The target is subunit F of the microsporidian vacuolar ATP synthase, part of a rotary proton pump. The site is one face of a helix, together with neighbouring loops rich in charged and polar residues.

Target sequence: MDNRTRIGIIGDEETLTGFLIAGVENTHDNPNLIQVASATSEDDLRRAFYSLTSREDLAIVLVCDFAAEKLKDEIDTYKEIVPAILVIASKNKYT

The starting binder is an antibody Fv: VH: QVQLVQSGAEVKKPGASVKVSCKAFGYSEDKRQVHWVRQAPGQGLEWVGWISPKKGETNYAQKFQGRVTMTRDTSISTAYMELSRLRSDDTAVYYCARPLKGFRFIAIWGQGTMVTVSS VL: DIQMTQSPSSVSASVGDRVTIACRASESISYFLNWYQQRPGKAPQLLIYALLLPQSGVPSRFSGSGSGTDFTLTINSLQPEDFATYYCQQKQRPVGTFGGGTKLEIK

Folding the sequences together gives this model.
Amino acid sequence: MDNRTRIGIIGDEETLTGFLIAGVENTHDNPNLIQVASATSEDDLRRAFYSLTSREDLAIVLVCDFAAEKLKDEIDTYKEIVPAILVIASKNKYT
Amino acid sequence: QVQLVQSGAEVKKPGASVKVSCKAFGYSEDKRQVHWVRQAPGQGLEWVGWISPKKGETNYAQKFQGRVTMTRDTSISTAYMELSRLRSDDTAVYYCARPLKGFRFIAIWGQGTMVTVSS
Amino acid sequence: DIQMTQSPSSVSASVGDRVTIACRASESISYFLNWYQQRPGKAPQLLIYALLLPQSGVPSRFSGSGSGTDFTLTINSLQPEDFATYYCQQKQRPVGTFGGGTKLEIK
């Protein structure tokens, strides 16, 4: 785990847009920013989580709260120190 | 795209040593681990060890501890595996392999180097 | 080290068949499980990684599944180019151990 200089993000379009505006790069060949919605299937969420957490260039993976709720078992059983998993709030948590 | 090209086949006597090279070409300038995996004729894959881009860091399977040495020369993008005190059951194809950039799992394999140990 | 046991050791099947290959770990592992395909005389190729994820260029007929100690590679609608030996590998530990392999022969 020698070169962890990026962050990964699993979140809604508005969250990802905010990070892109803040200067976070999304790599073309292996995207580190993955757009999901509340309707995204559990299988697609697991694929996103496994894809980002199996990378060796990420220090942190940010997961929006609605996605983290559906990924609770995956996050609870996650044993790796890096990348770290941080749950973040999404924009529309009261709608 | 990364390509791994290994040194040619070797025939050795028991007790000798062999040193296999693995040169990376193309987009191979990153500092990823290089893994070594062997396959005896008609048998499955056996992990031998890896060498990290970190200075001197290696990890060897217990079976090979004390007989294997992995080194690298970053100036020529080449990794080496040396196996000493060869026995006939060391006869195998030896593969070097490495992950893709940013990827933790082995994805790119060399063509293999046949090492035959016989009297 | 985590021992990986594959079954069956070989299987014969026809083009168009659905084939499943099992892999069992000696202790519970997470999703750090890979599948490799090795055609005769060739180096292994990564097929499925992190339990579920197809490597680039892998046809959709290949899928991985499982949890805990029990894992499966499924090939839907077997094609002639799929006859090969398939290996699972755990990479949860620094010593990434392989299963013994399953040879798929086409009838």

All structures and binding outcomes here are predictions, with no measured affinities behind them. Residues are numbered sequentially along each chain, and binder residues are labelled heavy or light.

At the start, light Tyr31, Leu52 and Leu53 lie against the target helix around Tyr50. Target Glu56 forms a salt bridge with heavy Arg32 and a backbone hydrogen bond with heavy Gly102.

## Candidate 1: light 52 and 53

With light Leu52 to Ile and light Leu53 to Val, the modelled interaction gets much stronger. In CDR-L2, Ile52 keeps the leucine's contacts with target Arg46, Arg47 and Tyr50, while Val53 retains target Arg47 and Ser51 but leaves Tyr50. Elsewhere, heavy Lys101 and Phe103 engage target Asn30, although the lysine also nears target Arg6. Compact, beta-branched side chains may seat the helix better, but neither edit can be credited alone. Both enter the parent sequence, the running best on which each new candidate is built.

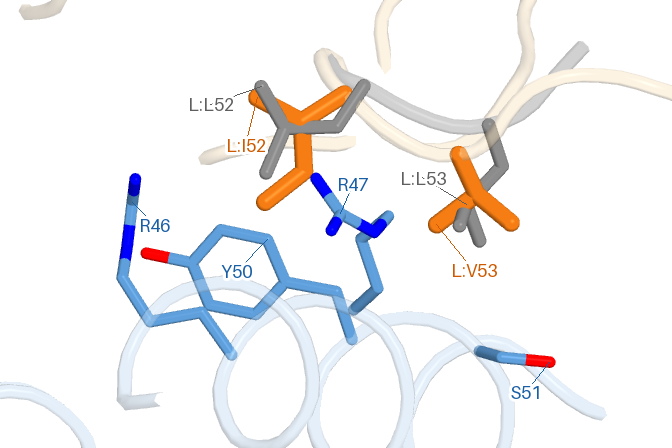
Light Leu52 to Ile and Leu53 to Val, with old side chains gray, new ones orange, and target Arg46, Arg47, Tyr50 and Ser51 blue. Only one of the repeated predictions is pictured each time, with dashes for its possible hydrogen bonds; the text goes by what most predictions agree on, which may be fewer bonds.

## Candidate 2: heavy 102

Heavy Gly102 to Lys weakens the modelled interaction. This CDR-H3 position keeps its backbone bond to target Glu56 and now touches Asp57, but neighbouring heavy Lys101 loses its hydrogen bond to target Asn30. Making room for a side chain may disturb the loop, and glycine stays.

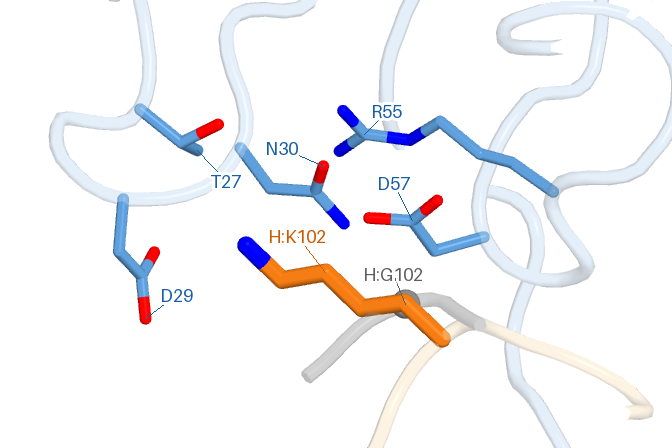
Heavy Gly102 to Lys, with target Asn30, Arg55 and Asp57.

## Candidate 3: heavy 54

Heavy Lys54 to His leaves the modelled interaction essentially unchanged. The CDR-H2 lysine only grazes target Asn3, and histidine finds no lasting partner, so the position appears peripheral. The edit is not kept.

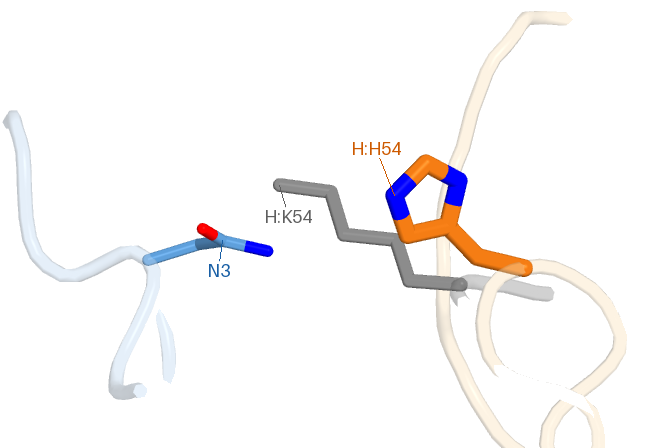
Heavy Lys54 to His, with target Asn3.

## Candidate 4: heavy 101

After heavy Lys101 to Gln, the modelled interaction is stronger. Lysine places a positive charge near target Arg6. Neutral glutamine removes that pairing, preserves the backbone hydrogen bond to target Asn30, and rests against Thr27 and Asn30. Less repulsion and closer packing probably both help. The edit joins the parent sequence.

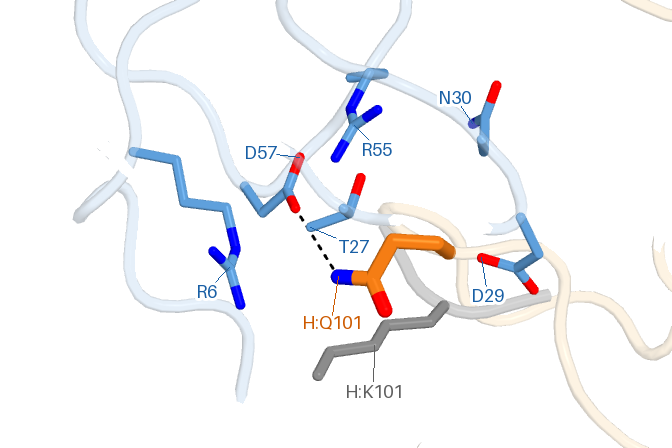
Heavy Lys101 to Gln, with target Arg6, Thr27 and Asn30.

## Candidate 5: heavy 102

Heavy Gly102 to Asp makes the modelled interaction much weaker and is discarded. Like lysine, aspartate keeps the bond to target Glu56 and touches Asp57, while heavy Gln101 loses its Thr27 contact and Asn30 hydrogen bond. Since both charges do poorly, space or backbone shape is the likely constraint. Repulsion from the two target acids may add to the cost.

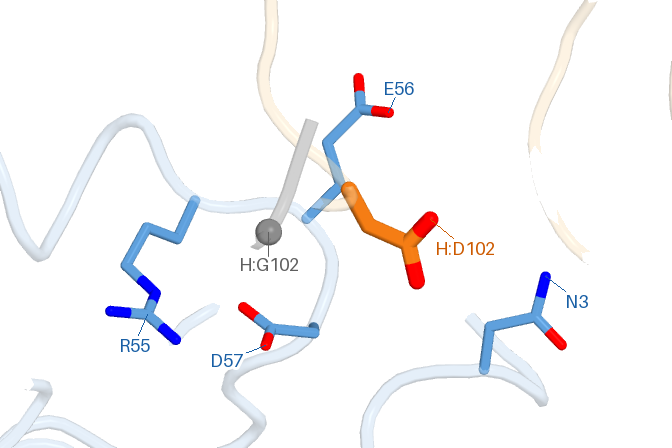
Heavy Gly102 to Asp, with target Arg55, Glu56 and Asp57.

## Candidate 6: heavy 27 and light 53

Combining heavy Tyr27 to Arg with light Val53 to Trp gives a much weaker modelled interaction. In the parent sequence, the CDR-H1 tyrosine touches target His28, and the valine meets target Arg47 and Ser51. The candidate cannot be placed reliably on the target, so its contacts are unknown. Tryptophan may crowd the helix, but either edit could be responsible, and neither is retained.

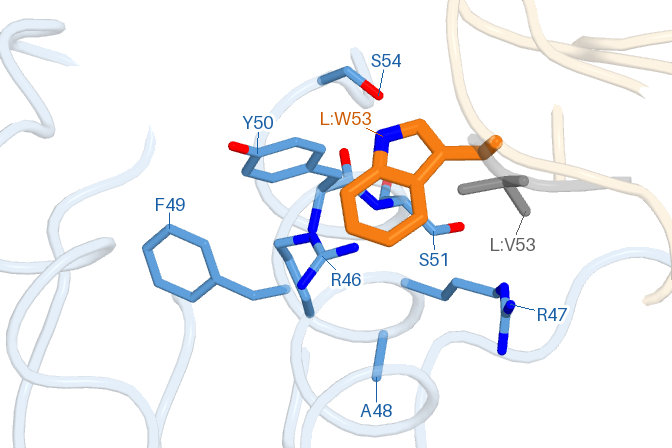
Light Val53 to Trp, overlaid on the parent sequence's pose, with target Arg47, Tyr50 and Ser51.

## Candidate 7: light 50

With light Ala50 to Tyr, the modelled interaction weakens sharply. Alanine's methyl group sits against the target's own Tyr50, where an extra ring plausibly has no room. No dependable arrangement of the complex emerges to confirm this. Alanine remains.

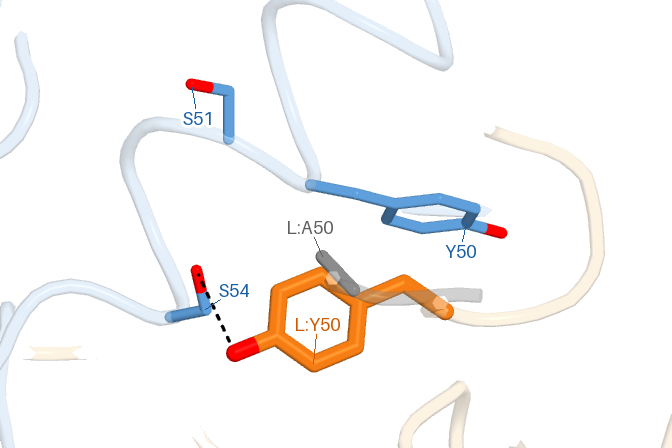
Light Ala50 to Tyr, with target Tyr50, Ser51 and Ser54.

## Candidate 8: light 52

Light Ile52 to Phe greatly weakens the modelled interaction. The ring still reaches target Arg46 and Tyr50 but loses Arg47, and a new contact between light Tyr31 and target Ser54 does not compensate. A branched aliphatic group seems to follow this surface better than a flat ring, and isoleucine is retained.

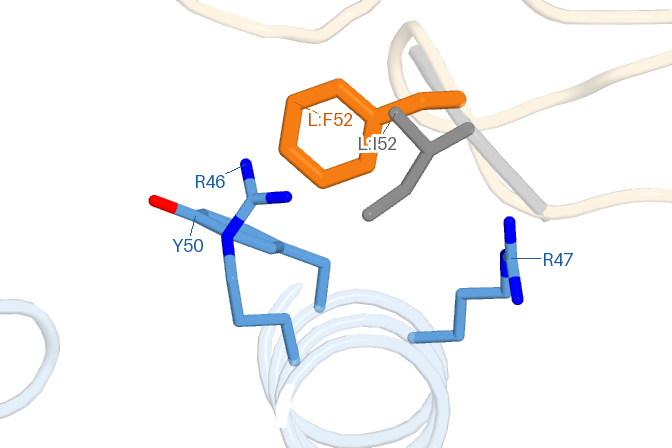
Light Ile52 to Phe, with target Arg46, Arg47 and Tyr50.

## Candidate 9: light 31

After light Tyr31 to His, the modelled interaction is about the same. Both CDR-L1 residues lie against target Tyr50 and hydrogen-bond to Thr53, suggesting that either polar ring serves. Heavy Arg104 loses a salt bridge to target Glu56 with no evident net cost. The parent sequence keeps tyrosine.

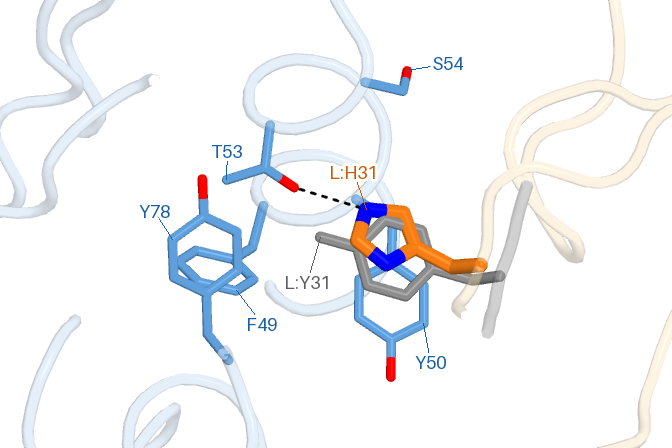
Light Tyr31 to His, with target Tyr50 and Thr53.

## Candidate 10: heavy 27 and 101

Together, heavy Tyr27 to Lys and heavy Gln101 to Asn weaken the modelled interaction. Lysine gives up the tyrosine's contact with target His28. Asparagine, one methylene shorter than glutamine, holds the backbone bond to target Asn30 but no longer nestles against Thr27 and Asn30. Either loss could matter, and both edits are dropped.

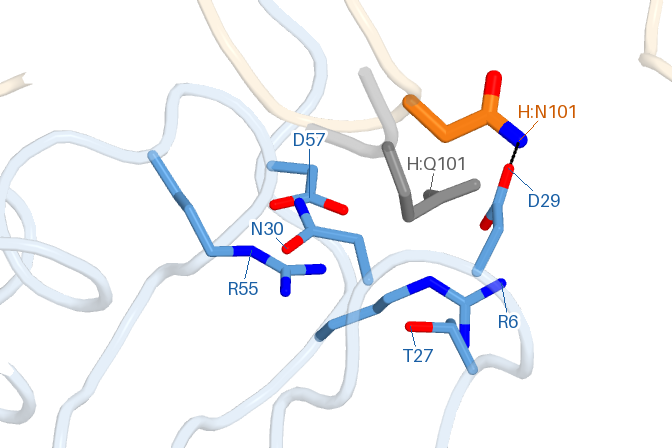
Heavy Gln101 to Asn, with target Thr27, Asp29 and Asn30.

## Candidate 11: light 92

Light Gln92 to Arg strengthens the modelled interaction. The CDR-L3 glutamine hardly reaches target Glu80, whereas the longer, positive arginine forms a salt bridge with it, the likely source of the gain. Heavy Arg104 also adds a backbone hydrogen bond to target Glu56. The edit is carried forward.

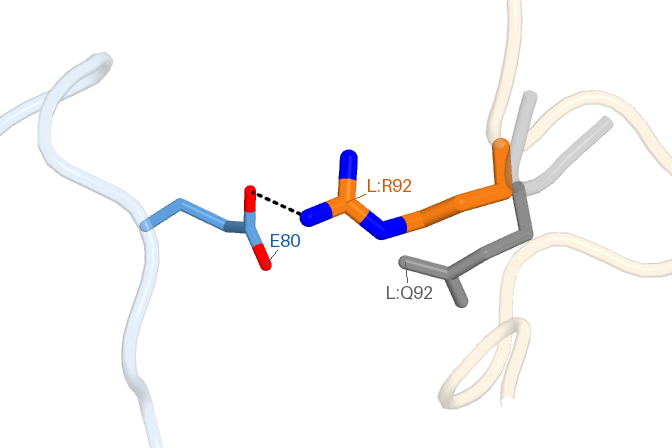
Light Gln92 to Arg, with target Glu80.

## Candidate 12: light 49

Light Tyr49 to Gln leaves the modelled interaction far weaker. This framework tyrosine both presses against target Ser51 and hydrogen-bonds to it, while glutamine scarcely makes contact. Light Val53 also loses target Ser51, and heavy Leu100 and Arg104 lose contacts, although heavy Phe103 gains one. Polarity without the ring's reach appears insufficient, so tyrosine stays.

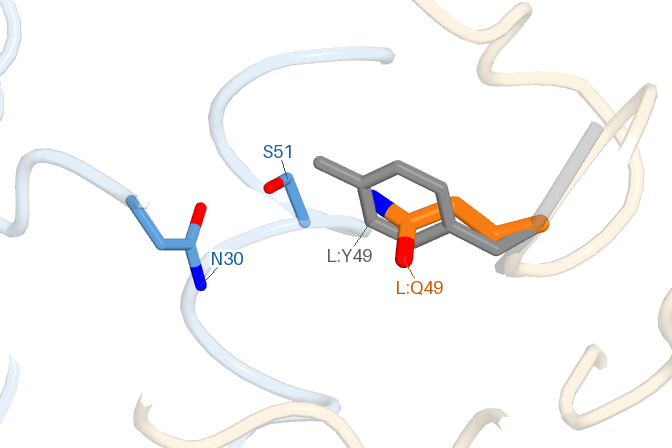
Light Tyr49 to Gln, with target Asn30 and Ser51.

## Candidate 13: heavy 100

With heavy Leu100 to Tyr, the modelled interaction gets weaker. Tyrosine keeps leucine's contact with target Asn30, touches Asp29 and hydrogen-bonds to its backbone, while light Lys91 gains a salt bridge to target Glu56. These added contacts do not explain the decline. The edit is set aside.

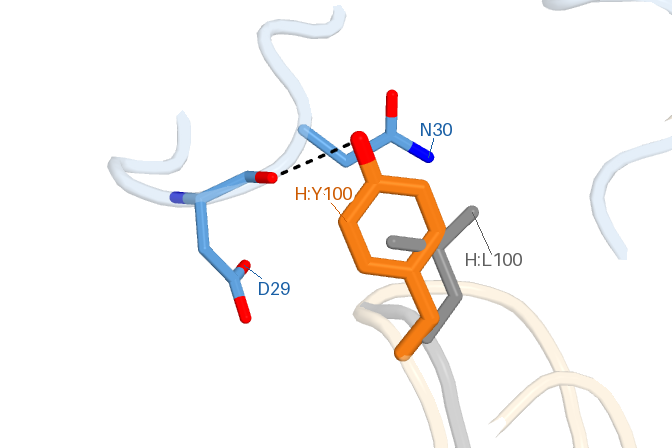
Heavy Leu100 to Tyr, with target Asp29 and Asn30.

## Candidate 14: heavy 102 and light 31

Pairing heavy Gly102 to Asp with light Tyr31 to Glu makes the modelled interaction much weaker. Aspartate keeps the backbone bond to target Glu56, and glutamate preserves the contacts with target Tyr50 and Thr53. However, heavy Leu100 and Gln101 lose contacts with the target's Thr27–Asn30 loop. Aspartate alone is very costly in candidate 5 and could account for this result, leaving glutamate's effect unresolved. Neither edit is kept.

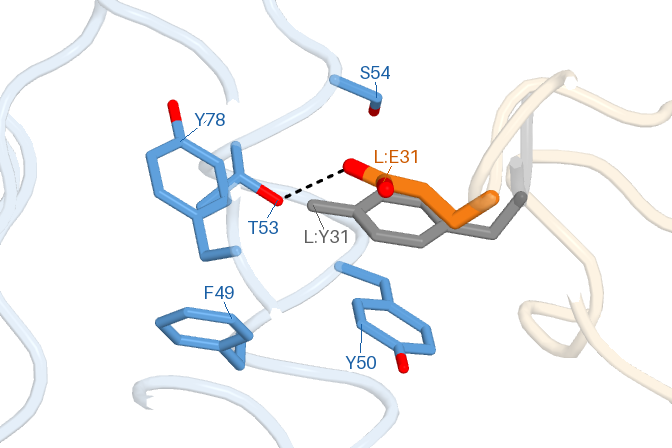
Light Tyr31 to Glu, with target Tyr50, Thr53 and Tyr78.

## Candidate 15: light 49

Light Tyr49 to Leu yields a far weaker modelled interaction and is rejected. Leucine cannot supply the hydrogen bond to target Ser51 and only brushes that residue. The binder shifts, and heavy Arg104 loses its backbone bond to target Glu56. Taken with the glutamine result, this suggests that the position needs tyrosine's combination of ring and hydroxyl.

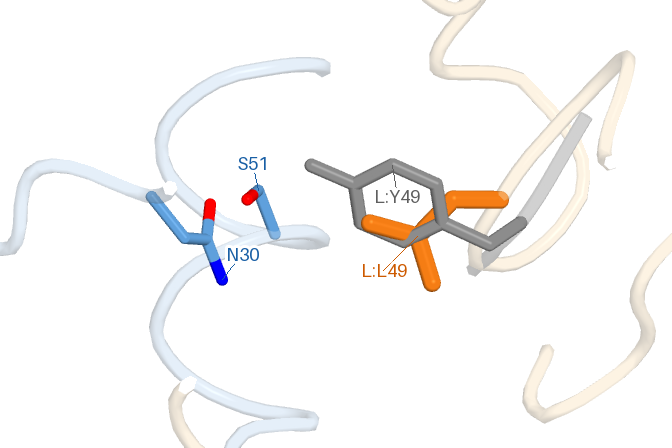
Light Tyr49 to Leu, with target Asn30 and Ser51.

## What the target favours

Candidate 11 is the best overall, with a modelled interaction much stronger than the starting design's and a confidently predicted interface. It carries light Leu52 to Ile, light Leu53 to Val, heavy Lys101 to Gln and light Gln92 to Arg.

Final sequence: VH: QVQLVQSGAEVKKPGASVKVSCKAFGYSEDKRQVHWVRQAPGQGLEWVGWISPKKGETNYAQKFQGRVTMTRDTSISTAYMELSRLRSDDTAVYYCARPLQGFRFIAIWGQGTMVTVSS VL: DIQMTQSPSSVSASVGDRVTIACRASESISYFLNWYQQRPGKAPQLLIYALIVPQSGVPSRFSGSGSGTDFTLTINSLQPEDFATYYCQQKRRPVGTFGGGTKLEIK

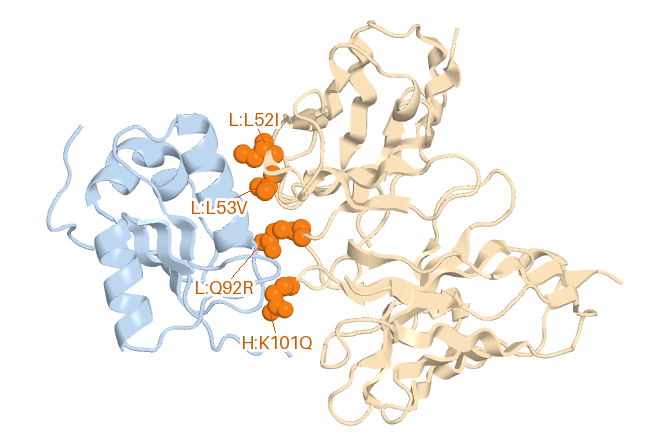
The final complex, with the target pale blue, the binder pale orange, and side chains that differ from the start as orange spheres.

Along the target helix, the predictions favour compact nonpolar side chains: light Ala50, with light Ile52 and Val53 as a pair. Polar rings accompany them, with light Tyr49 bonding to target Ser51 and tyrosine or histidine at light 31 bonding to target Thr53.

At the target loops, they favour heavy Leu100 and a neutral heavy Gln101 against Asn30, glycine at heavy 102 for the backbone bond to Glu56, and light Arg92 opposite Glu80. Heavy Arg32 and Arg104 pair with target Asp29 and Glu56, respectively, in the final model, though no edit tests them.

The predictions argue against large aromatics at light 50, light 52, heavy 100 and possibly light 53. They also disfavour a positive charge near target Arg6, a side chain of either charge at heavy 102, and shorter replacements for light Tyr49.